# Antibody variants against 2-iminobutanoate/2-iminopropanoate deaminase

Our target was 2-iminobutanoate/2-iminopropanoate deaminase from Alphaproteobacteria.

Target sequence: MKRISTGSPFEKSLGYSRAIAKGGWCFVSGVTGYDYNTMEMPEGIADQARNCFATIRAVLSEAGFALEDVVRVQYTVVDGVLVQELAPALGEAFGDIRPAATMVIAGLIRPEMLVEIEVTAFKG

Starting antibody Fv, numbered sequentially along each chain: VH: QVQLVQSGAEVKKPGASVKVSCKASGYTFTSYLIHWVRQAPGQGLEWVGWIAPKNGFAFYAQKFRGRVTMTRDTSISTAYMELSRLRSDDTAVYYCAREVPGSKGKPGALDPWGRGTLVTVSS VL: QAVLTQPPSVSGAPGQRVTISCTGSSSNIGAIKLVHWYQQLPGTAPKLLIYEFNKRASGVPDRFSGSKSGTSASLAITGLQAEDEADYYCQSGEGDFLAIVFGGGTQLTVL

Here is the predicted structure of the unmutated complex.
């Protein structure tokens, strides 16, 4: 089992990891649309999603996986009216990969967050 | 124009609870996080947690989990922090502060701050 | 928990330049990602001074400036004045931006 960490003390205190790789699987915790290089959160949901995928790619790569290995995705979107704006970013990332997907409408922890993306990858 | 007005000083005995209020005005209360920060006499600033007033979700520093509860009443634009099982080292000024998003959606700074509420815990 | 390290005190004469450092711990969270600075005058609440490393809050004189380098941020005060005597705190975020952390504070004395 390989645990991927951001070094946050909250991983221990809240009992979560950025990702867990085990038995050909990689489980990535939900990520939001911050650009970790600039600390920016884009205003638009599509650019937030592109940042989510950039983070997911980095985390998967550290665990020895690629986006092409993703078999499951969940999207949490704060408002259904944003789904049409979100869609191009999803197609850019997953148009050829087409993992099994769930999309839910629910609140996110901070007011600037419009979308959160969680993936599961498998190499087998 | 933007203001956070806090409740008055409290004197409590060890083991009691205290509930401090923070009334917001001059802005849309539900659009911004409210943080709570305390300062013991002669000491630095210590983050206690924040609440998202829109949905009532609160997140606490590990040190205070199990003893602190943050709530709000959106009808009167007021946030609350309740600290239970008080001990003498909880004596501090307790501040509320609003988080304002930074440029290009960057994590925000705390502006403004309330004037603070002195909570004294003595036997 | 993440630690932001500041010198406990600094001093300077009127007209001089002083700097206050804020250094992130690399033990478990890596580099400082974004830093804000607060001024606390004696007996008052903290007040936002500098945000996002180097941007001055409204009403802050241009003799206050901020900068960043690697895992550190710095607050510089030029043309030091008596009213600058205060405590100064840096603040950053932690983890997935769920929490914030303050530096220990720096007491500035104007000689």
């Amino acid at each position: 089992m390989k645990r991927i960490s951001t070094g946050s003390p909250f991983e221990k205190s809240l009992g979560y990891s950025r990702a867990i790789a085990k038995g050909g699987w990689c489980f990535v915790s939900g990520v939001t649309g911050y650009d970790y290089n600039t600390m920016e959160m884009p205003e638009g949901i599509a650019d937030q999603a592109r940042n989510c995928f950039a983070t997911i790619r980095a985390v998967l790569s550290e665990a020895g996986f690629a986006l092409e290995d993703v078999v499951r995705v969940q999207y949490t979107v704060v408002d259904g009216v944003l789904v049409q704006e979100l869609a191009p970013a999803l197609g850019e990332a997953f148009g050829d990969i087409r993992p099994a997907a769930t999309m839910v409408i629910a609140g996110l922890i901070r007011p600037e967050m419009l979308v959160e993306i969680e993936v599961t990858a498998f190499k087998g | 124009q933007v203001q956070l007005v806090q409740s008055g000083a409290e004197v409590k005995k060890p083991g009691a609870s205290v509930k401090v209020s923070c009334k917001a005005s001059g802005y849309t209360f539900t659009s911004y996080l409210i943080h709570w920060v305390r300062q013991a006499p002669g000491q630095g600033l210590e983050w206690v947690g924040w609440i998202a007033p829109k949905n009532g979700f609160a997140f606490y520093a590990q040190k205070f989990r199990g003893r602190v509860t943050m709530t709000r009443d959106t009808s009167i634009s007021t946030a609350y922090m309740e600290l239970s099982r008080l001990r003498s080292d909880d004596t501090a000024v307790y501040y509320c502060a609003r988080e304002v998003p930074g440029s290009k959606g960057k994590p925000g700074a705390l502006d403004p701050w309330g004037r603070g509420t002195l909570v004294t815990v003595s036997s | 928990q993440a630690v932001l390290t500041q010198p406990p005190s600094v001093s300077g004469a009127p007209g001089q330049r002083v700097t206050i450092s804020c250094t992130g711990s690399s033990s478990n969270i890596g580099a400082i990602k974004l830093v804000h600075w607060y001024q606390q005058l004696p007996g008052t609440a903290p007040k936002l001074l500098i945000y996002e490393f180097n941007k001055r809050a409204s009403g802050v004189p241009d003799r206050f400036s901020g900068s960043k380098s690697g895992t550190s941020a710095s607050l510089a005060i030029t043309g030091l004045q008596a009213e600058d005597e205060a405590d100064y705190y840096c603040q950053s975020g932690e983890g997935d931006f769920l929490a914030i952390v303050f530096g220990g504070g720096t007491q500035l004395t104007v000689l």

All structures here came from modelling, and their binding effects were predicted by scoring the interfaces, not measured.

## The heavy-chain loops and their neighbors

We begin with heavy-chain Glu99Trp/Pro107Ile plus light-chain Phe97Tyr, a variant that scored far below the starting design. Originally, heavy-chain Glu99 formed a salt bridge with target Arg110, heavy-chain Pro107 rested on target Tyr34 and Met39, and light-chain Phe97 also met that methionine. The variant could not be placed reliably, so its contacts were unknown. Trading a charge partner for a bulky ring was a plausible cost, but the three substitutions were not separated.

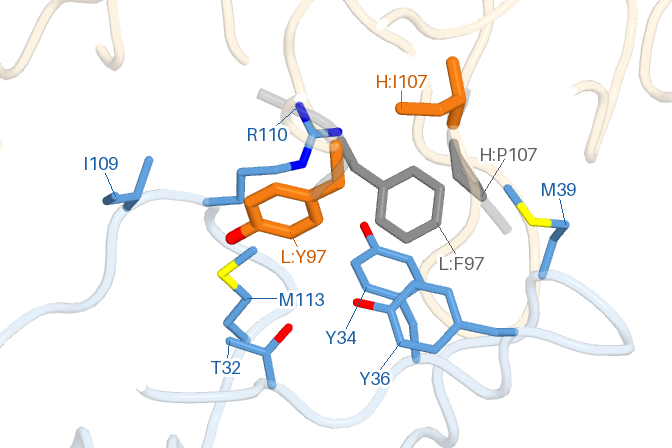
Light-chain Phe97Tyr and heavy-chain Pro107Ile laid onto the earlier pose near target Tyr34, Met39 and Arg110, with old side chains gray, new ones orange and target residues blue. Throughout, dashed lines are the polar contacts of just the one model drawn; the text counts only contacts that most of the models share.

Next came heavy-chain Ala52Asn, which was predicted to stabilize the complex greatly. Alanine, in CDR-H2, had only grazed target Ile109. Asparagine reached that residue's backbone with a hydrogen bond, and nearby heavy-chain Asn55 gained one to the backbone of target Leu108. A short amide apparently suited the exposed peptide groups of this target loop. This variant became the working design, the base for further substitutions.

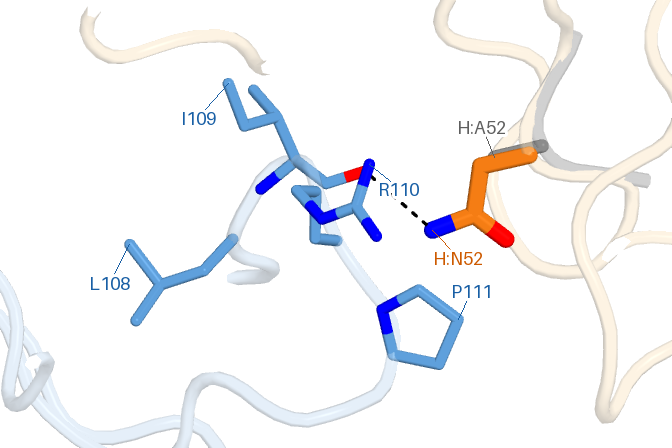
Heavy-chain Ala52Asn beside target Leu108, Ile109, Arg110 and Pro111.

Heavy-chain Asn52Ala/Lys104Arg with light-chain Ile29Asn was disfavored by the calculation. Returning to alanine removed the hydrogen bonds to target Leu108 and Ile109. That loss probably outweighed a new salt bridge between heavy-chain Arg104 and target Glu40, while light-chain position 29 stayed at the fringe of the interface.

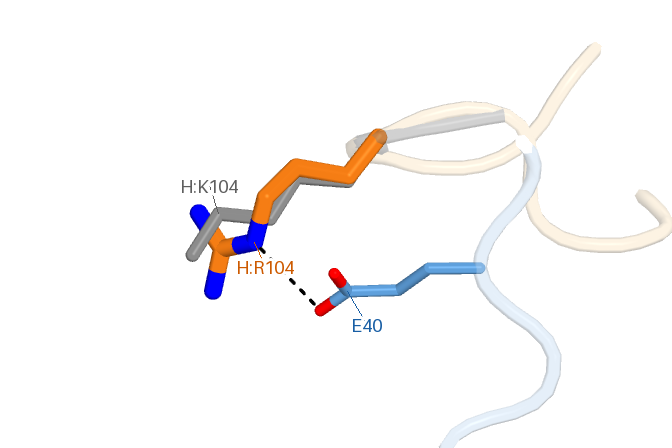
Heavy-chain Lys104Arg beside target Glu40.

## The light chain and CDR-H3

With light-chain Val35Leu/Gly93Val, predicted affinity was higher, and both substitutions joined the working design. Position 35, in CDR-L1, made no lasting target contact before or after, and the new CDR-L3 valine only brushed target Met39. Light-chain Lys33 meanwhile shifted from target Met39 to Asn37. These contacts explained little, although the larger side chains may have helped shape the loops.

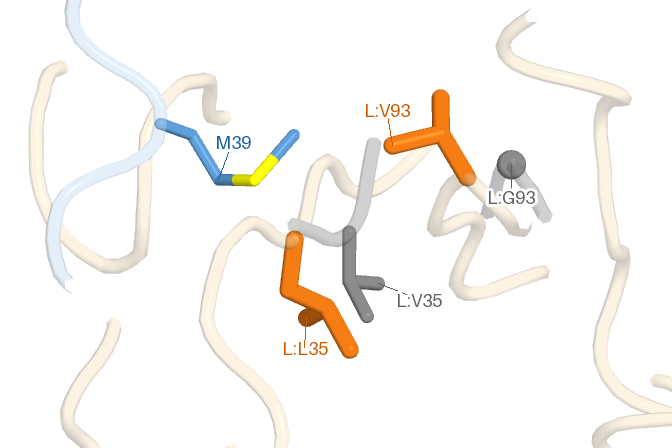
Light-chain Val35Leu/Gly93Val with target Met39.

Light-chain Leu34Arg/Asp96Glu/Phe97Tyr scored below the working design. Locally, little seemed amiss: the arginine lay against target Met39, the glutamate kept the hydrogen bond to target Tyr16 and the salt bridge to Arg18, and the tyrosine retained phenylalanine's partners. Across the interface, however, heavy-chain Lys104 lost its contact with target Glu40 and its backbone hydrogen bond to Met41. The cost may therefore have been indirect.

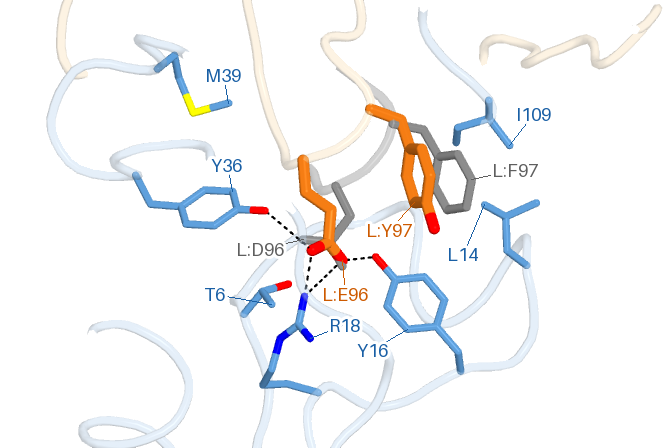
Light-chain Asp96Glu/Phe97Tyr among target Leu14, Tyr16, Arg18 and Ile109.

Pairing heavy-chain Lys106Arg with light-chain Leu98Phe left predicted affinity about the same. Where lysine had simply touched target Glu40, arginine added a salt bridge, along with a hydrogen bond to the backbone of target Thr38. Phenylalanine kept leucine's contacts with target Tyr34 and Arg110 and also reached Met39. Heavy-chain Pro107 lost touch with target Tyr34, perhaps offsetting these gains. Neither substitution was kept.

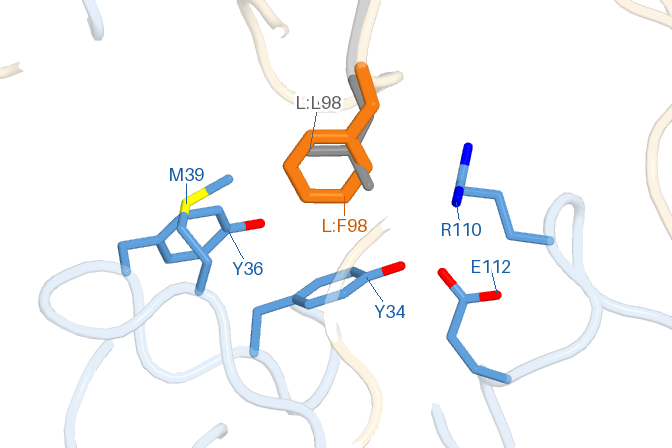
Light-chain Leu98Phe near target Tyr34, Met39 and Arg110.

Heavy-chain Lys104Gly/Lys106Arg plus light-chain Asp96Pro was predicted to destabilize the complex. The arginine made the same contacts as before. Glycine preserved the backbone hydrogen bond to target Met41 but had no side chain to lay against Glu40. Proline still touched target Tyr16, yet without a carboxylate it gave up both the hydrogen bond there and the salt bridge to Arg18. Either the glycine or the proline could have accounted for the decline.

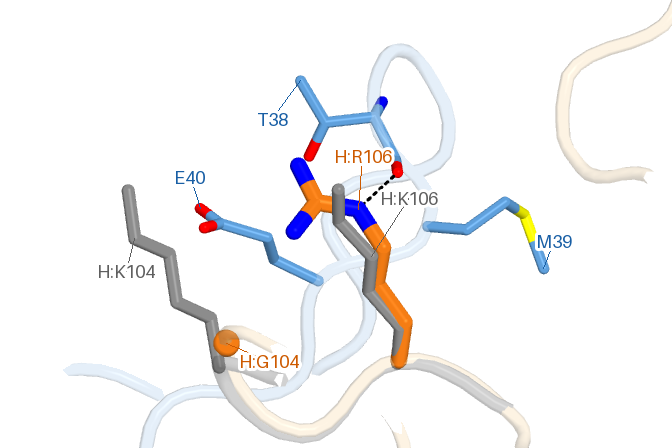
Heavy-chain Lys104Gly/Lys106Arg beside target Thr38, Met39 and Glu40.

Now consider light-chain Ala99Thr on its own, for which predicted affinity was lower. Both side chains sat against target Phe10, but the surrounding contacts rearranged. Light-chain Asp96 lost its hydrogen bond to target Tyr16, light-chain Lys33 left target Asn37, and heavy-chain Pro107 left target Tyr34. A branched, polar residue seemed to fit less comfortably against the aromatic ring than a simple methyl group.

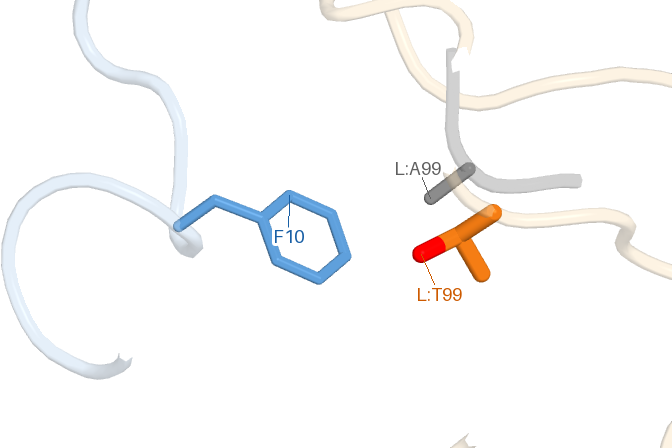
Light-chain Ala99Thr against target Phe10.

Heavy-chain Gly105Lys/Lys106Arg with light-chain Leu98Phe scored about level with the working design and was not carried forward. Glycine had only skimmed the target, whereas lysine lay along target Met41 and paired with Glu43. The arginine again paired with target Glu40, the phenylalanine broadened its contacts, and heavy-chain Pro107 again lost target Tyr34. Surface salt bridges often barely repay the cost of shedding water, which may have applied here.

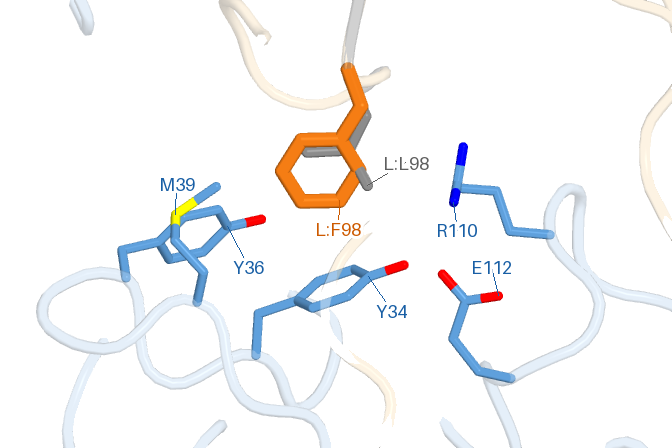
Light-chain Leu98Phe among target Tyr34, Tyr36, Met39 and Arg110.

Heavy-chain Lys106Arg alone was neither favored nor disfavored, so lysine stayed. The salt bridge to target Glu40 and the hydrogen bond to the Thr38 backbone appeared once more, this time with no loss elsewhere. Even in isolation, then, these attractive-looking contacts brought no clear predicted benefit.

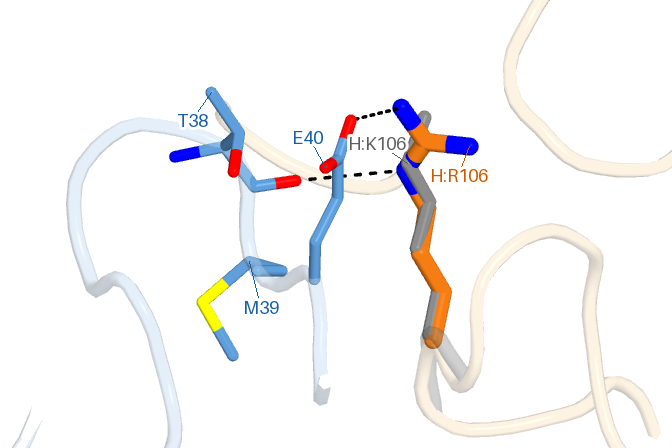
Heavy-chain Lys106Arg with target Thr38, Met39 and Glu40.

## Around target Phe10 and Arg110

The calculation favored heavy-chain Phe59Leu/Ala109Ile with light-chain Glu94Phe, and all three entered the working design. The light-chain glutamate had made only glancing contact with target Ser8 and Pro9, whereas phenylalanine settled against Pro9 and Phe10, a natural match for this nonpolar helical patch. Heavy-chain Leu59 kept target Phe10 but let go of Leu14, and heavy-chain Ile109 had no persistent target contact.

Backbone hydrogen bonds also appeared from light-chain Asp96 to target Tyr36 and from light-chain Phe97 to target Arg110. The new ring offered a tempting explanation, but the credit belonged to the combination.

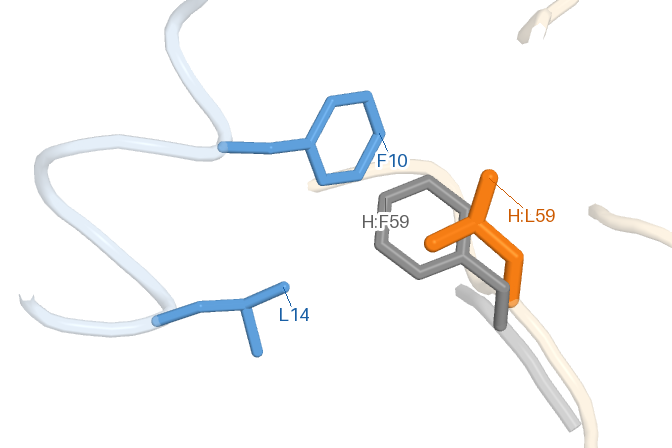
Heavy-chain Phe59Leu beside target Phe10 and Leu14.

For heavy-chain Leu59Tyr with light-chain Leu34Glu, predicted affinity was far lower. The tyrosine still met target Phe10 and the glutamate still met target Met39, but each brought a polar group toward a nonpolar partner. Light-chain Phe94 also slipped off target Pro9, and the recently gained backbone hydrogen bonds disappeared. Crowding by the ring or an unpaired charge could have contributed.

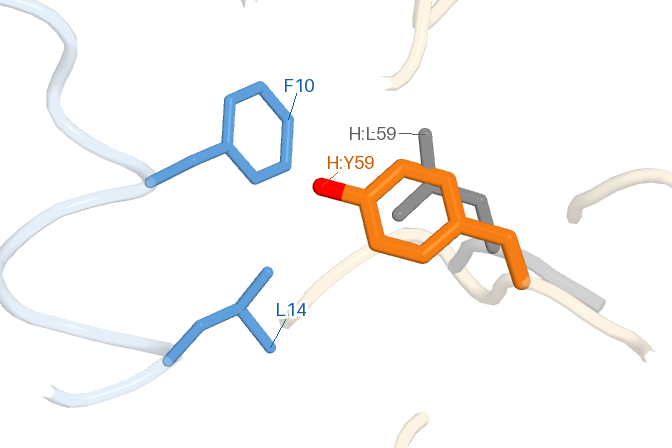
Heavy-chain Leu59Tyr beside target Phe10 and Leu14.

Heavy-chain Leu33Val/Lys104Arg made essentially no difference to predicted stability, and the working design stood. Valine, in CDR-H1, still reached target Pro111. Arginine, like lysine, lay against target Glu40 and kept the backbone hydrogen bond to Met41. These conservative substitutions apparently preserved what each position supplied, although light-chain Phe97 lost its hydrogen bond to target Arg110.

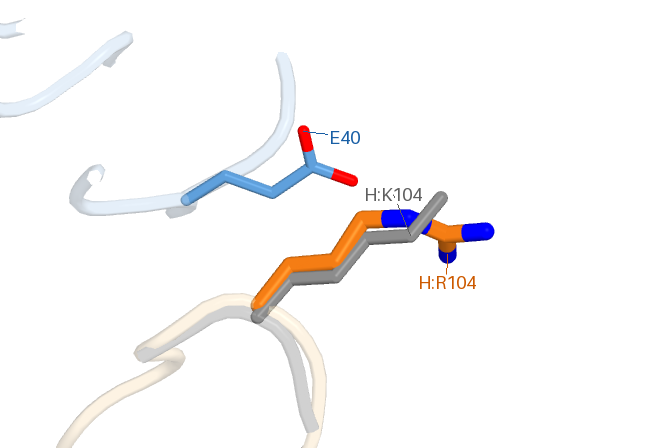
Heavy-chain Lys104Arg next to target Glu40.

Heavy-chain Glu99Arg was predicted to destabilize the complex severely. The CDR-H3 glutamate had paired with target Arg110, but arginine found no stable partner, and light-chain Phe94 also lost target Phe10. Because this substitution came alone, we can assign the effect to it. The likely reason was that an attraction between opposite charges had become a repulsion.

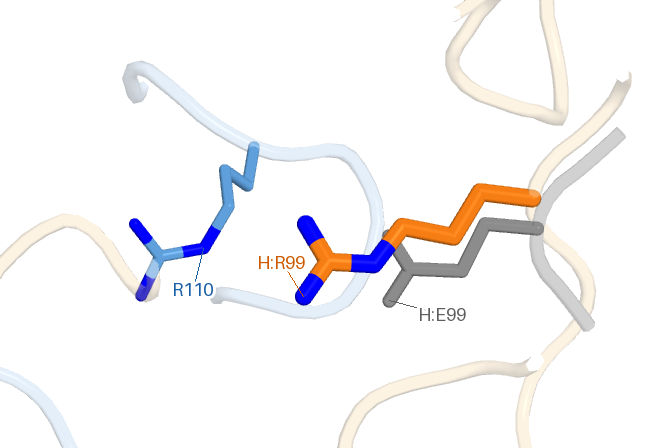
Heavy-chain Glu99Arg with target Arg110.

Light-chain Phe94Tyr scored on a par with the working design, and phenylalanine was retained. Either ring covered target Pro9 and Phe10, suggesting room for the hydroxyl. Light-chain Asp96 exchanged its salt bridge to target Arg18 for hydrogen bonds to Thr6 and Ser8, so that particular charge pair appeared replaceable.

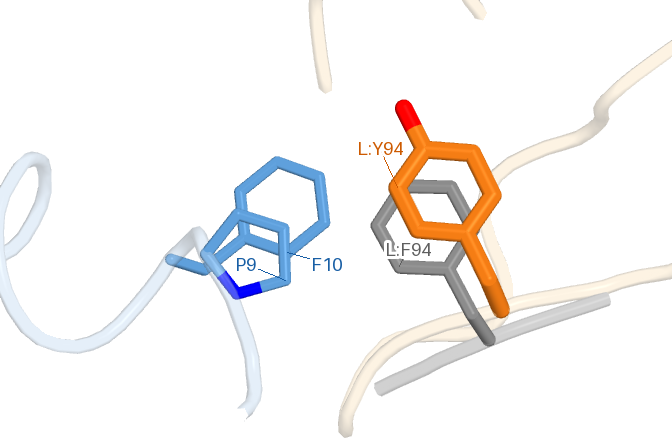
Light-chain Phe94Tyr against target Pro9 and Phe10.

## The interface as a whole

The top-ranked design carried heavy-chain Ala52Asn/Phe59Leu/Ala109Ile and light-chain Val35Leu/Gly93Val/Glu94Phe. It scored far above the start, and its interface was modelled with confidence.

Final sequence: VH: QVQLVQSGAEVKKPGASVKVSCKASGYTFTSYLIHWVRQAPGQGLEWVGWINPKNGFALYAQKFRGRVTMTRDTSISTAYMELSRLRSDDTAVYYCAREVPGSKGKPGILDPWGRGTLVTVSS VL: QAVLTQPPSVSGAPGQRVTISCTGSSSNIGAIKLLHWYQQLPGTAPKLLIYEFNKRASGVPDRFSGSKSGTSASLAITGLQAEDEADYYCQSVFGDFLAIVFGGGTQLTVL

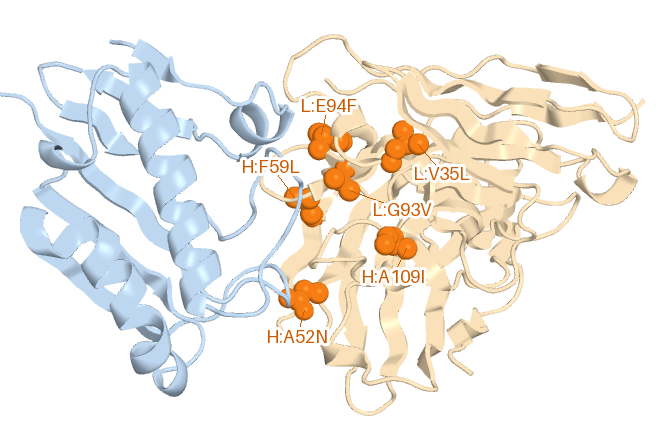
The whole final complex, with the target pale blue, the binder pale orange and side chains that differ from the start as orange spheres.

So what did this target want from a binder? The clearest predictions concerned its loop from Leu108 to Pro111. They favored asparagine at heavy-chain 52 to hydrogen-bond with the backbone, and an acid at heavy-chain 99 to meet target Arg110. Around these, heavy-chain Trp50 and Phe57 and light-chain Phe97 and Leu98 supplied hydrophobic packing.

At target Pro9 and Phe10, the predictions favored a small alanine at light-chain 99 and, as part of a combination, an aromatic ring at light-chain 94 with leucine at heavy-chain 59. They also supported keeping light-chain Leu34 by target Met39 and light-chain Asp96 by target Tyr16, though these were only changed alongside other residues.

The calculations argued against a positive charge facing target Arg110, against removing the amide at heavy-chain 52, and against threonine at light-chain 99. Extra salt bridges to target Glu40 and Glu43 brought no predicted advantage, so an added contact was not in itself a reason to keep a substitution.